User: The target is a corrinoid adenosyltransferase from the Parcubacteria group, and the binder is a small designed protein.
Target sequence: MYWTGKGDDGRTKLYNSPAGCRIPKSSRIVEALGSLDEVNSYLGLAKALSREQKLDLESFVNFLQEQLFILQAELAGAEKTVTKESLRKMESELYIFSQKIPQIKSFSIPGGTVLSAHFDVARTMARRAEREIVALRDDKEKALGEKSYAFLNRLSSACFILARYVNSVLGVSEAAPKYDA
Starting binder sequence: GDDDDGGSAEDQRAAYRAALEVQRRVGRPLTSEQMQKAMQFWLAFDGNVDLAYRIQLIYLEEQ

Backbone model:
Amino acid sequence: MYWTGKGDDGRTKLYNSPAGCRIPKSSRIVEALGSLDEVNSYLGLAKALSREQKLDLESFVNFLQEQLFILQAELAGAEKTVTKESLRKMESELYIFSQKIPQIKSFSIPGGTVLSAHFDVARTMARRAEREIVALRDDKEKALGEKSYAFLNRLSSACFILARYVNSVLGVSEAAPKYDA
Amino acid sequence: GDDDDGGSAEDQRAAYRAALEVQRRVGRPLTSEQMQKAMQFWLAFDGNVDLAYRIQLIYLEEQ
């Protein structure tokens, strides 16, 4: 827990803030922490559903959640950051998933299965969290390590391919968008 | 006959442009098969050219 229950006055304490120093719960850093917590919790939902459907996704989703906890700690001021080794592991896993799906000829309309829809929602939540965190850097309020930004950039793409993978394994075709109508 | 899907054709053209950028980052010409893989990775990862490039490097190492 990077916040304490002592936030009832609408303020909270970051991990490395000076003793007695608190910031408003509505601060942009607190908003970004909440967005990361939402992605992490939502991946937990998708993980539980994948287990119920006997899909072997738990290890990779656990890995994503572990990196999200590192990001949350780093954003809150801890001296933790995403490592090169973690990014390599992520890339290796994503390559493996790309070998397990049929050749993709177009982007897909979300909603093939319930589980794939959840991963597509997680994708959009990850994109929002990334924008909030990049805005903190661009406004010079808080900067993360380069590998942490790389992880954030790849996270929505990981959710994307997991949605496609789930539909493929469950035998559901996905419709291509119609741009010319 | 040609069963052209306007959405699929547009995505394929965008994927080809992305594969050209991947080739530029790799720093050498890609074969037709390798270009096709770069296009597939770009589509598979939601149009993320940075990730498609990293995945292409893994694919090329396996060749």
Every structure and every effect discussed here is computed by a structure prediction model, and no experiment has confirmed any of them. Take this binder as the first parent. What does E62Q do, close to the end of the binder's third helix?

Reply: The predicted effect is neutral, so the parent stays as it is. In the parent, the binder's Glu62 lies against the target's Tyr95 and hydrogen-bonds to it. Gln62 keeps both contacts. The two side chains are nearly the same size and both are polar, so the negative charge itself probably matters little here.

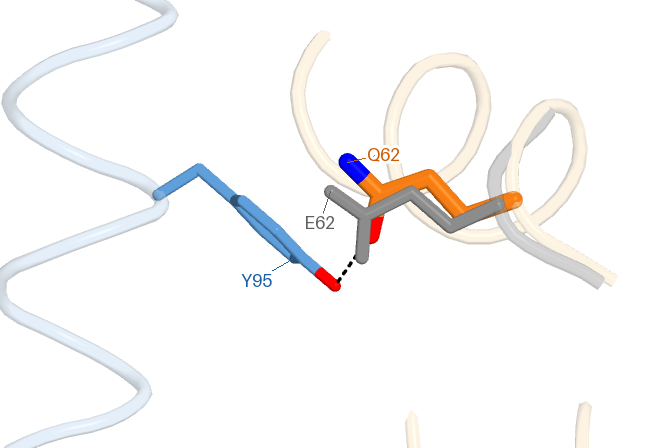
E62Q beside the target's Tyr95, with the old side chain in gray, the new one in orange and the target residue in blue. Throughout, dashed lines are the polar contacts of just the one model drawn; the text follows the consensus of the predictions, so the two can differ.

User: What about S32D, at the start of the second helix?

Reply: This variant ranks level with the parent, which is kept. Neither Ser32 nor Asp32 has a steady contact with the target. A new negative charge that meets nothing on the other side would be expected to change little, and that fits the result.

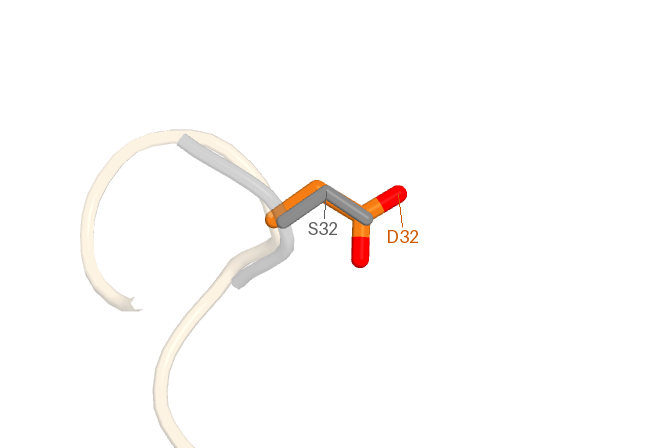
S32D on the binder, where no target residue is close enough to be drawn.

User: Further along that helix, A44N swaps a very small side chain for a polar one. How does it fare?

Reply: The modelled interface deteriorates greatly, and the parent is retained. Ala44 only brushes the target's Ile101, Ile104, Phe160 and Ile161. With Asn44 the model no longer places the binder with confidence, so there are no new contacts to read. One possible reason is that asparagine brings a polar group to a mostly greasy patch without an evident partner for it.

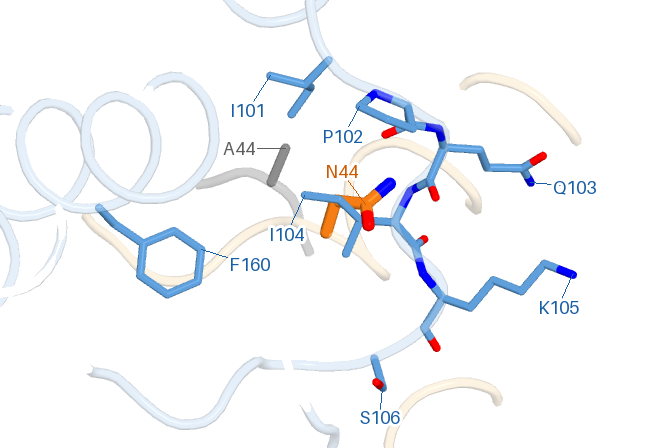
A44N laid onto the parent's pose, near the target's Ile101, Ile104 and Phe160.

User: Now two changes together: E10A in the first helix and R54E in the third.

Reply: Computed binding goes down sharply, so neither change is carried forward. In the parent, Glu10 rests on the target's Tyr179. Arg54 lies against Glu91 and forms a salt bridge with it, although it also sits near Arg154, which has the same charge. The variant has no reliable placement. R54E would put a negative charge where the parent has a positive one facing Glu91, and repulsion there may contribute. The pair was not separated, so the share of each change is unknown.

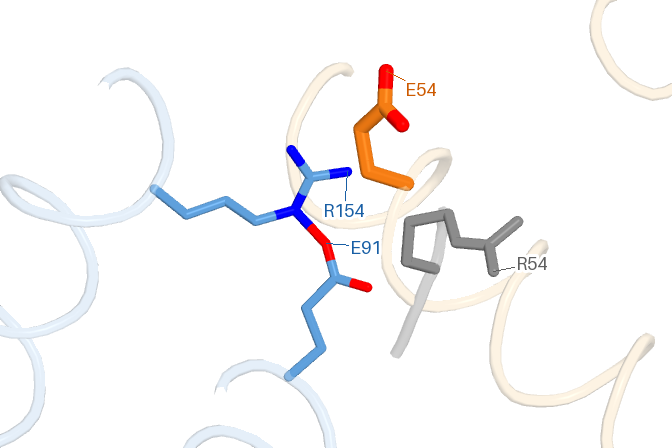
R54E near the target's Glu91 and Arg154.

User: Another pair: D11Y in the first helix with A44W in the second.

Reply: It ranks worse than the parent, which remains in place. Asp11 touches the target's Ser106, Phe107 and Tyr179, with hydrogen bonds to the backbone of Phe107 and to Tyr179. Tyr11 keeps only the contacts with Ser106 and Phe107. Trp44 does gain firm contact with Ile101, Ile104 and Ile161. Elsewhere, however, the binder's Trp42 loses Phe107, and its Leu43 loses Lys105 and Ser106. The bulk of the new side chains may disturb these neighbours, but the model doesn't show which change is responsible.

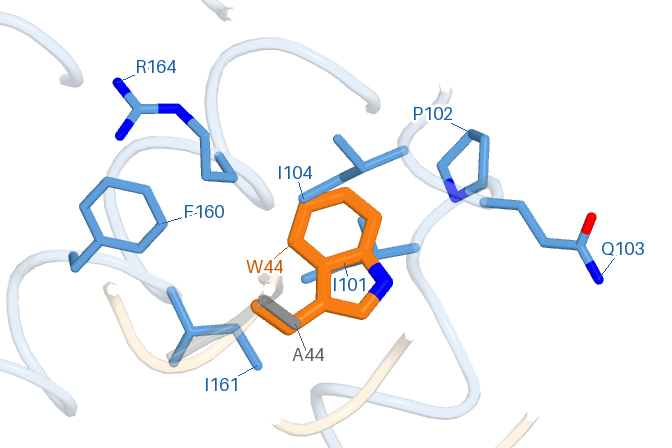
A44W near the target's Ile101, Ile104 and Ile161.

User: Next is D46I, in the loop after the second helix. It trades a charge for a greasy side chain.

Reply: The modelled interaction gets much weaker, and Asp46 stays. Asp46 forms salt bridges with the target's Arg123 and Arg127 and touches Phe160. Ile46 still touches Phe160 and adds contact with Phe107 and Arg123, yet both salt bridges are gone. The likely reason is charge: isoleucine can't balance two arginines, and the added contact doesn't make up for that.

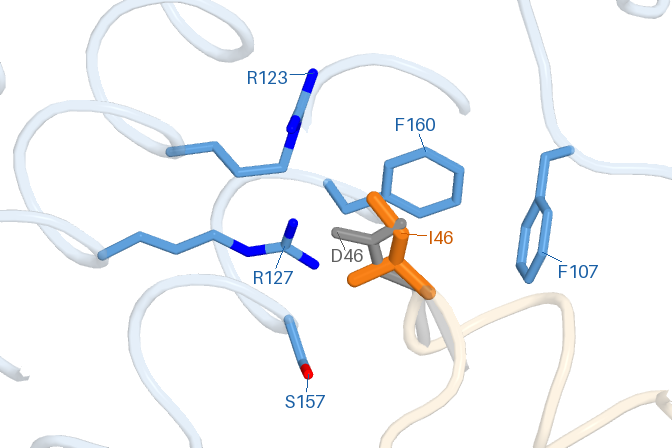
D46I near the target's Arg123, Arg127 and Phe160.

User: What happens with S8G near the start of the first helix, combined with L51V in the third?

Reply: The predicted effect is strongly negative, so both positions go back to the parent's residues. Ser8 hydrogen-bonds to the backbone of the target's Lys105, while Leu51 lies against Leu94 and Arg154. The variant yields no trustworthy pose. Glycine has no side chain to make the Ser8 bond, and valine is smaller than leucine, so each change could cost something. This pair can't say how much.

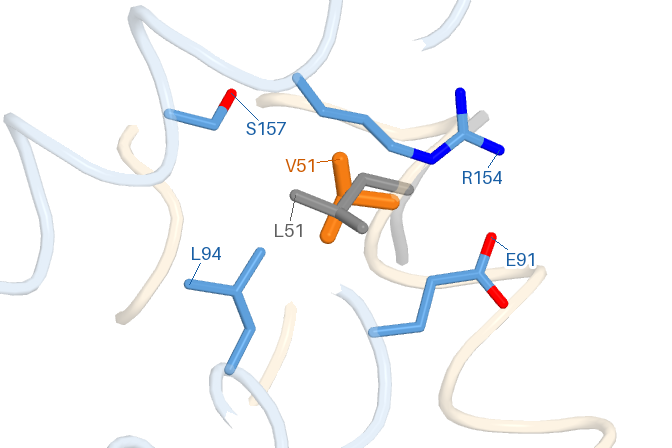
L51V laid onto the parent's pose, near the target's Leu94 and Arg154.

User: Position 51 again, this time as L51H, together with L43F in the second helix?

Reply: The variant ranks far worse, and the parent is unchanged. Leu43 covers the target's Ile104, Lys105, Ser106 and Phe107, and Leu51 again meets Leu94 and Arg154. Once more the model can't settle on how the binder sits. Histidine is more polar than leucine and may suit Leu94 less well, but with two changes at once the cause stays open.

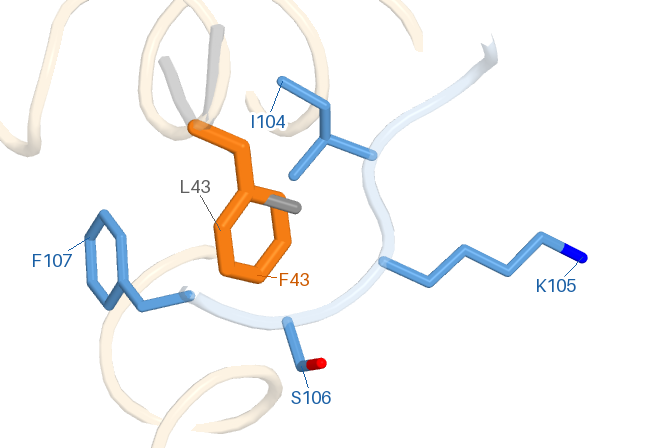
L43F near the target's Ile104, Lys105, Ser106 and Phe107.

User: And L51G alone?

Reply: Computed binding falls steeply, so Leu51 is kept. This time there is a single change to account for it. Glycine removes the whole side chain that rests on the target's Leu94 and Arg154, and the confident placement goes with it. Glycine also tends to loosen a helix, so lost contact and lost stiffness may both play a part.

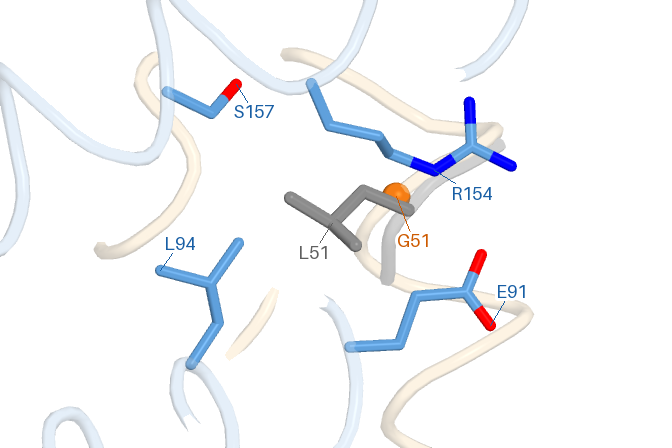
L51G near the target's Leu94 and Arg154.

User: I58F, further down the third helix, keeps the side chain greasy but makes it larger and aromatic. What is its effect?

Reply: The modelled interface becomes far worse, and the parent keeps Ile58. That residue sits against the target's Glu91 and Tyr95. Phe58 leaves the model without a dependable pose. Since both residues are greasy, size or shape is the likelier problem: the space that holds isoleucine may not admit a phenylalanine ring.

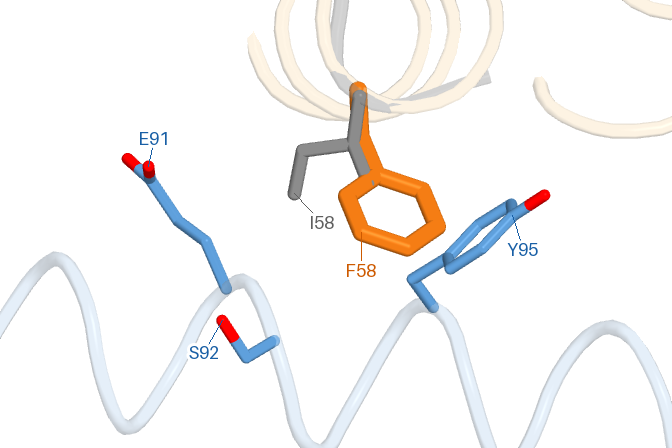
I58F laid onto the parent's pose, near the target's Glu91 and Tyr95.

User: Back to position 62, with E62P?

Reply: A large negative effect is predicted, and Glu62 remains. Here the binder's confident placement is lost, along with the contact and hydrogen bond to the target's Tyr95. Proline fits poorly within a helix and can't make that side-chain hydrogen bond. Either could matter, though the backbone seems the more likely cause.

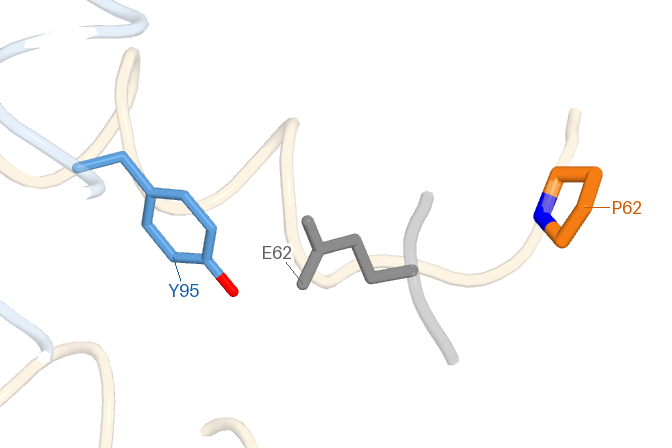
E62P laid onto the parent's pose, near the target's Tyr95.

User: Two aromatic changes next: D11F in the first helix and F45Y in the second.

Reply: Overall, the variant ranks about even with the parent, so neither is adopted. Phe11 gives up Asp11's hydrogen bonds and its contact with the target's Tyr179, but it touches Lys105 as well as Ser106 and Phe107. Tyr45 gains a hydrogen bond to the backbone of Leu94 and loses contact with Ser98. It still meets Leu94, Ser157 and Ile161, and its own backbone still bonds to Ser157. Nearby, Trp42 loses Phe107, and Leu43 loses Lys105 and Ser106. Gains and losses may cancel, but the pair doesn't show how.

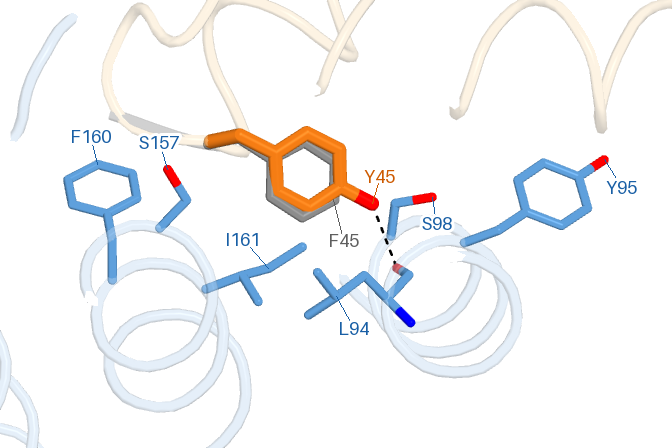
F45Y near the target's Leu94, Ser98, Ser157 and Ile161.

User: How does L43F do on its own?

Reply: It ranks better, and the variant with Phe43 becomes the parent. Phe43 touches the same four target residues as Leu43 did: Ile104, Lys105, Ser106 and Phe107. The gain comes even though Asp11 loses its contacts with Phe107 and Tyr179 and its hydrogen bond to Tyr179. A larger, aromatic side chain may simply cover this loop better. The result also suggests that L51H, or its combination with L43F, was behind the earlier failure of that pair.

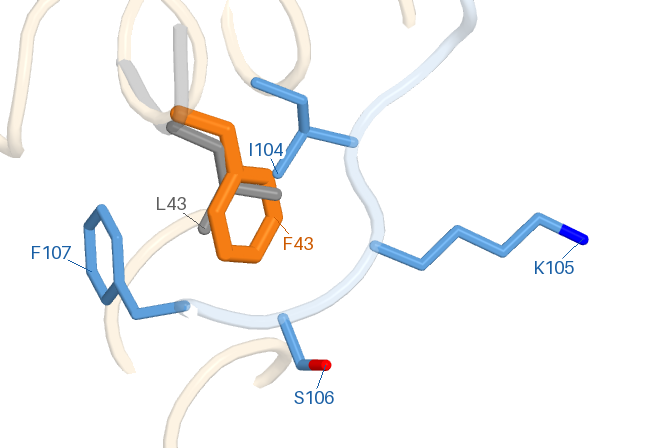
L43F near the target's Ile104, Lys105, Ser106 and Phe107.

User: With Phe43 in place, what do S8E and A44K do together?

Reply: The modelled interface improves, and both changes enter the parent. In the Phe43 parent, Ser8 only grazes the target's Lys105 and Ser106, whereas Glu8 rests firmly on Ser106. The small Ala44 had only light contacts. Lys44 hydrogen-bonds to the backbone of Ser98 and Ile101, and also lies against Ser98, Ile101 and Ile104. Those new hydrogen bonds are a plausible source of the gain, but this pair alone doesn't prove it.

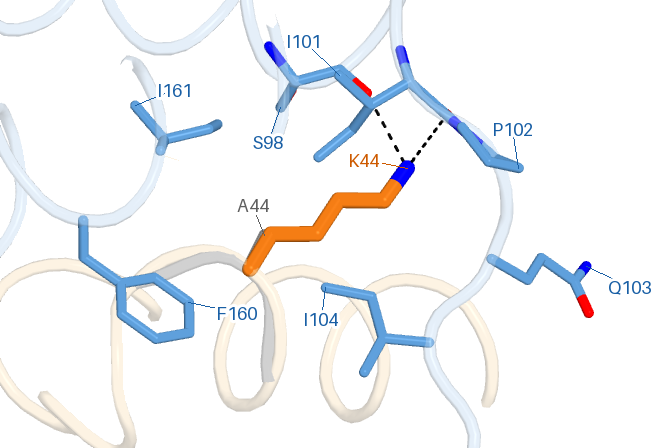
A44K near the target's Ser98, Ile101 and Ile104.

User: Then does position 44 need lysine, or would K44L do as well?

Reply: K44L ranks far worse, so Lys44 stays. Leu44 still touches the target's Ser98, Ile101 and Ile104, and even adds Ile161, but both backbone hydrogen bonds disappear. More greasy contact is evidently not enough here. Losing the hydrogen bonds is the likely reason, though not a complete one, because the earlier Ala44 lacked them too and was tolerated.

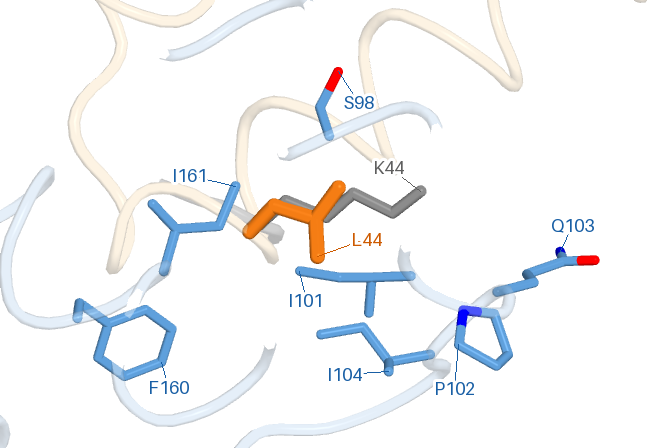
K44L near the target's Ser98, Ile101, Ile104 and Ile161.

User: What about D11I in this parent?

Reply: There is no clear change in computed binding, and Asp11 is retained. It touches the target's Ser106 and hydrogen-bonds to the backbone of Phe107. Ile11 loses both and lies against Tyr179 instead, while the binder's Glu8 loses its contact with Ser106. The new greasy contact may offset the lost polar ones.

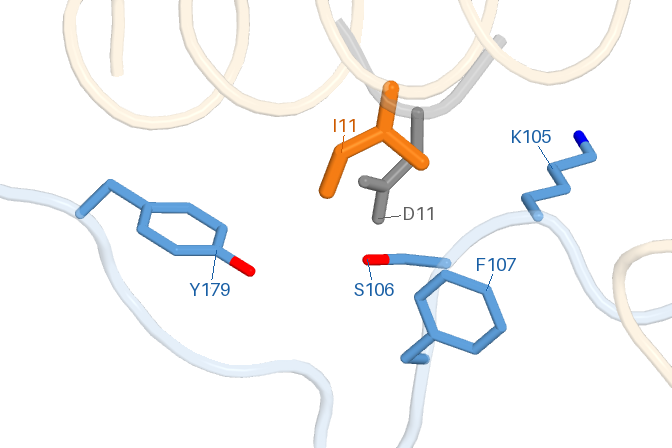
D11I near the target's Ser106, Phe107 and Tyr179.

User: And E62K, which reverses the charge at position 62?

Reply: The predicted effect is positive, and Lys62 joins the parent. It still lies against the target's Tyr95 but no longer hydrogen-bonds to it. The listed contacts therefore don't explain the gain. What they do show is that this hydrogen bond isn't essential in the model.

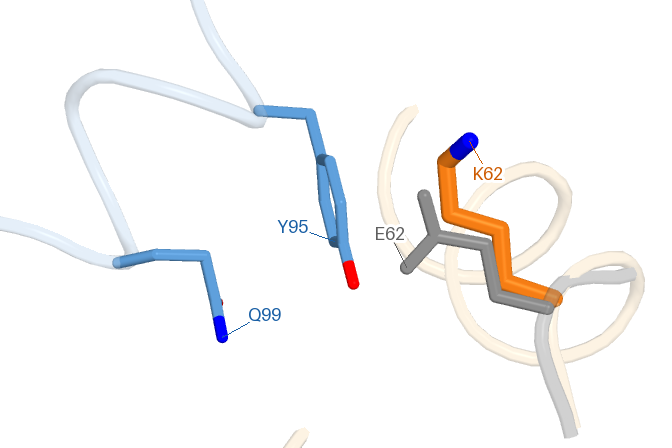
E62K near the target's Tyr95 and Gln99.

User: Which design ranks best overall, and how does it compare with the start?

Reply: The best is this parent, which carries S8E, L43F, A44K and E62K. It ranks far better than the starting design, and its modelled placement is confident.
Final binder sequence: GDDDDGGEAEDQRAAYRAALEVQRRVGRPLTSEQMQKAMQFWFKFDGNVDLAYRIQLIYLEKQ

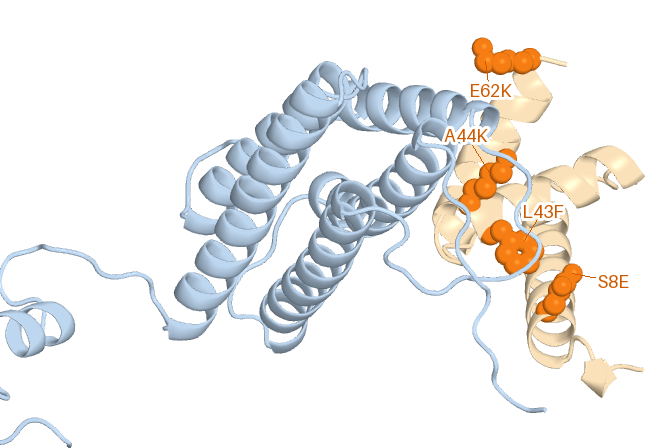
The whole final complex, with the target in pale blue, the binder in pale orange and the side chains that differ from the start as orange spheres.

User: So what does this target want from a binder?

Reply: The predictions favor a binder that matches a mixed surface, greasy in some places and charged in others. At position 43, a large aromatic side chain suits the loop from Ile104 to Phe107, and Phe ranks above Leu. Position 44 favors Lys, which can reach the backbone of Ser98 and Ile101. Asn and Leu there are best avoided, and Trp appeared only in a weaker pair.

Position 46 should stay acidic, facing Arg123 and, in the starting design, Arg127 too. Position 51 favors Leu against Leu94 and Arg154. Gly fails there by itself, while Val and His failed only alongside other changes. Ile58 should not grow into Phe. Arg54 pairs well with Glu91, but its reversal was tried only together with E10A, so that lesson is tentative.

Position 62 accepts Glu or Gln and does better with Lys, for reasons the contacts leave open; proline is the one to avoid. Position 11 is forgiving: Ile ranks level with Asp, as does Phe when paired with F45Y. Glu8 arrived together with Lys44, so its own value is unsettled. Position 32 meets nothing on the target and tolerates Asp.

Other contacts look useful but were never tested by a change, such as Asn48 with Asn153 and Ser157, or Phe41, Ile55 and Tyr59 around Tyr95. Keeping them is a cautious choice rather than a demonstrated need.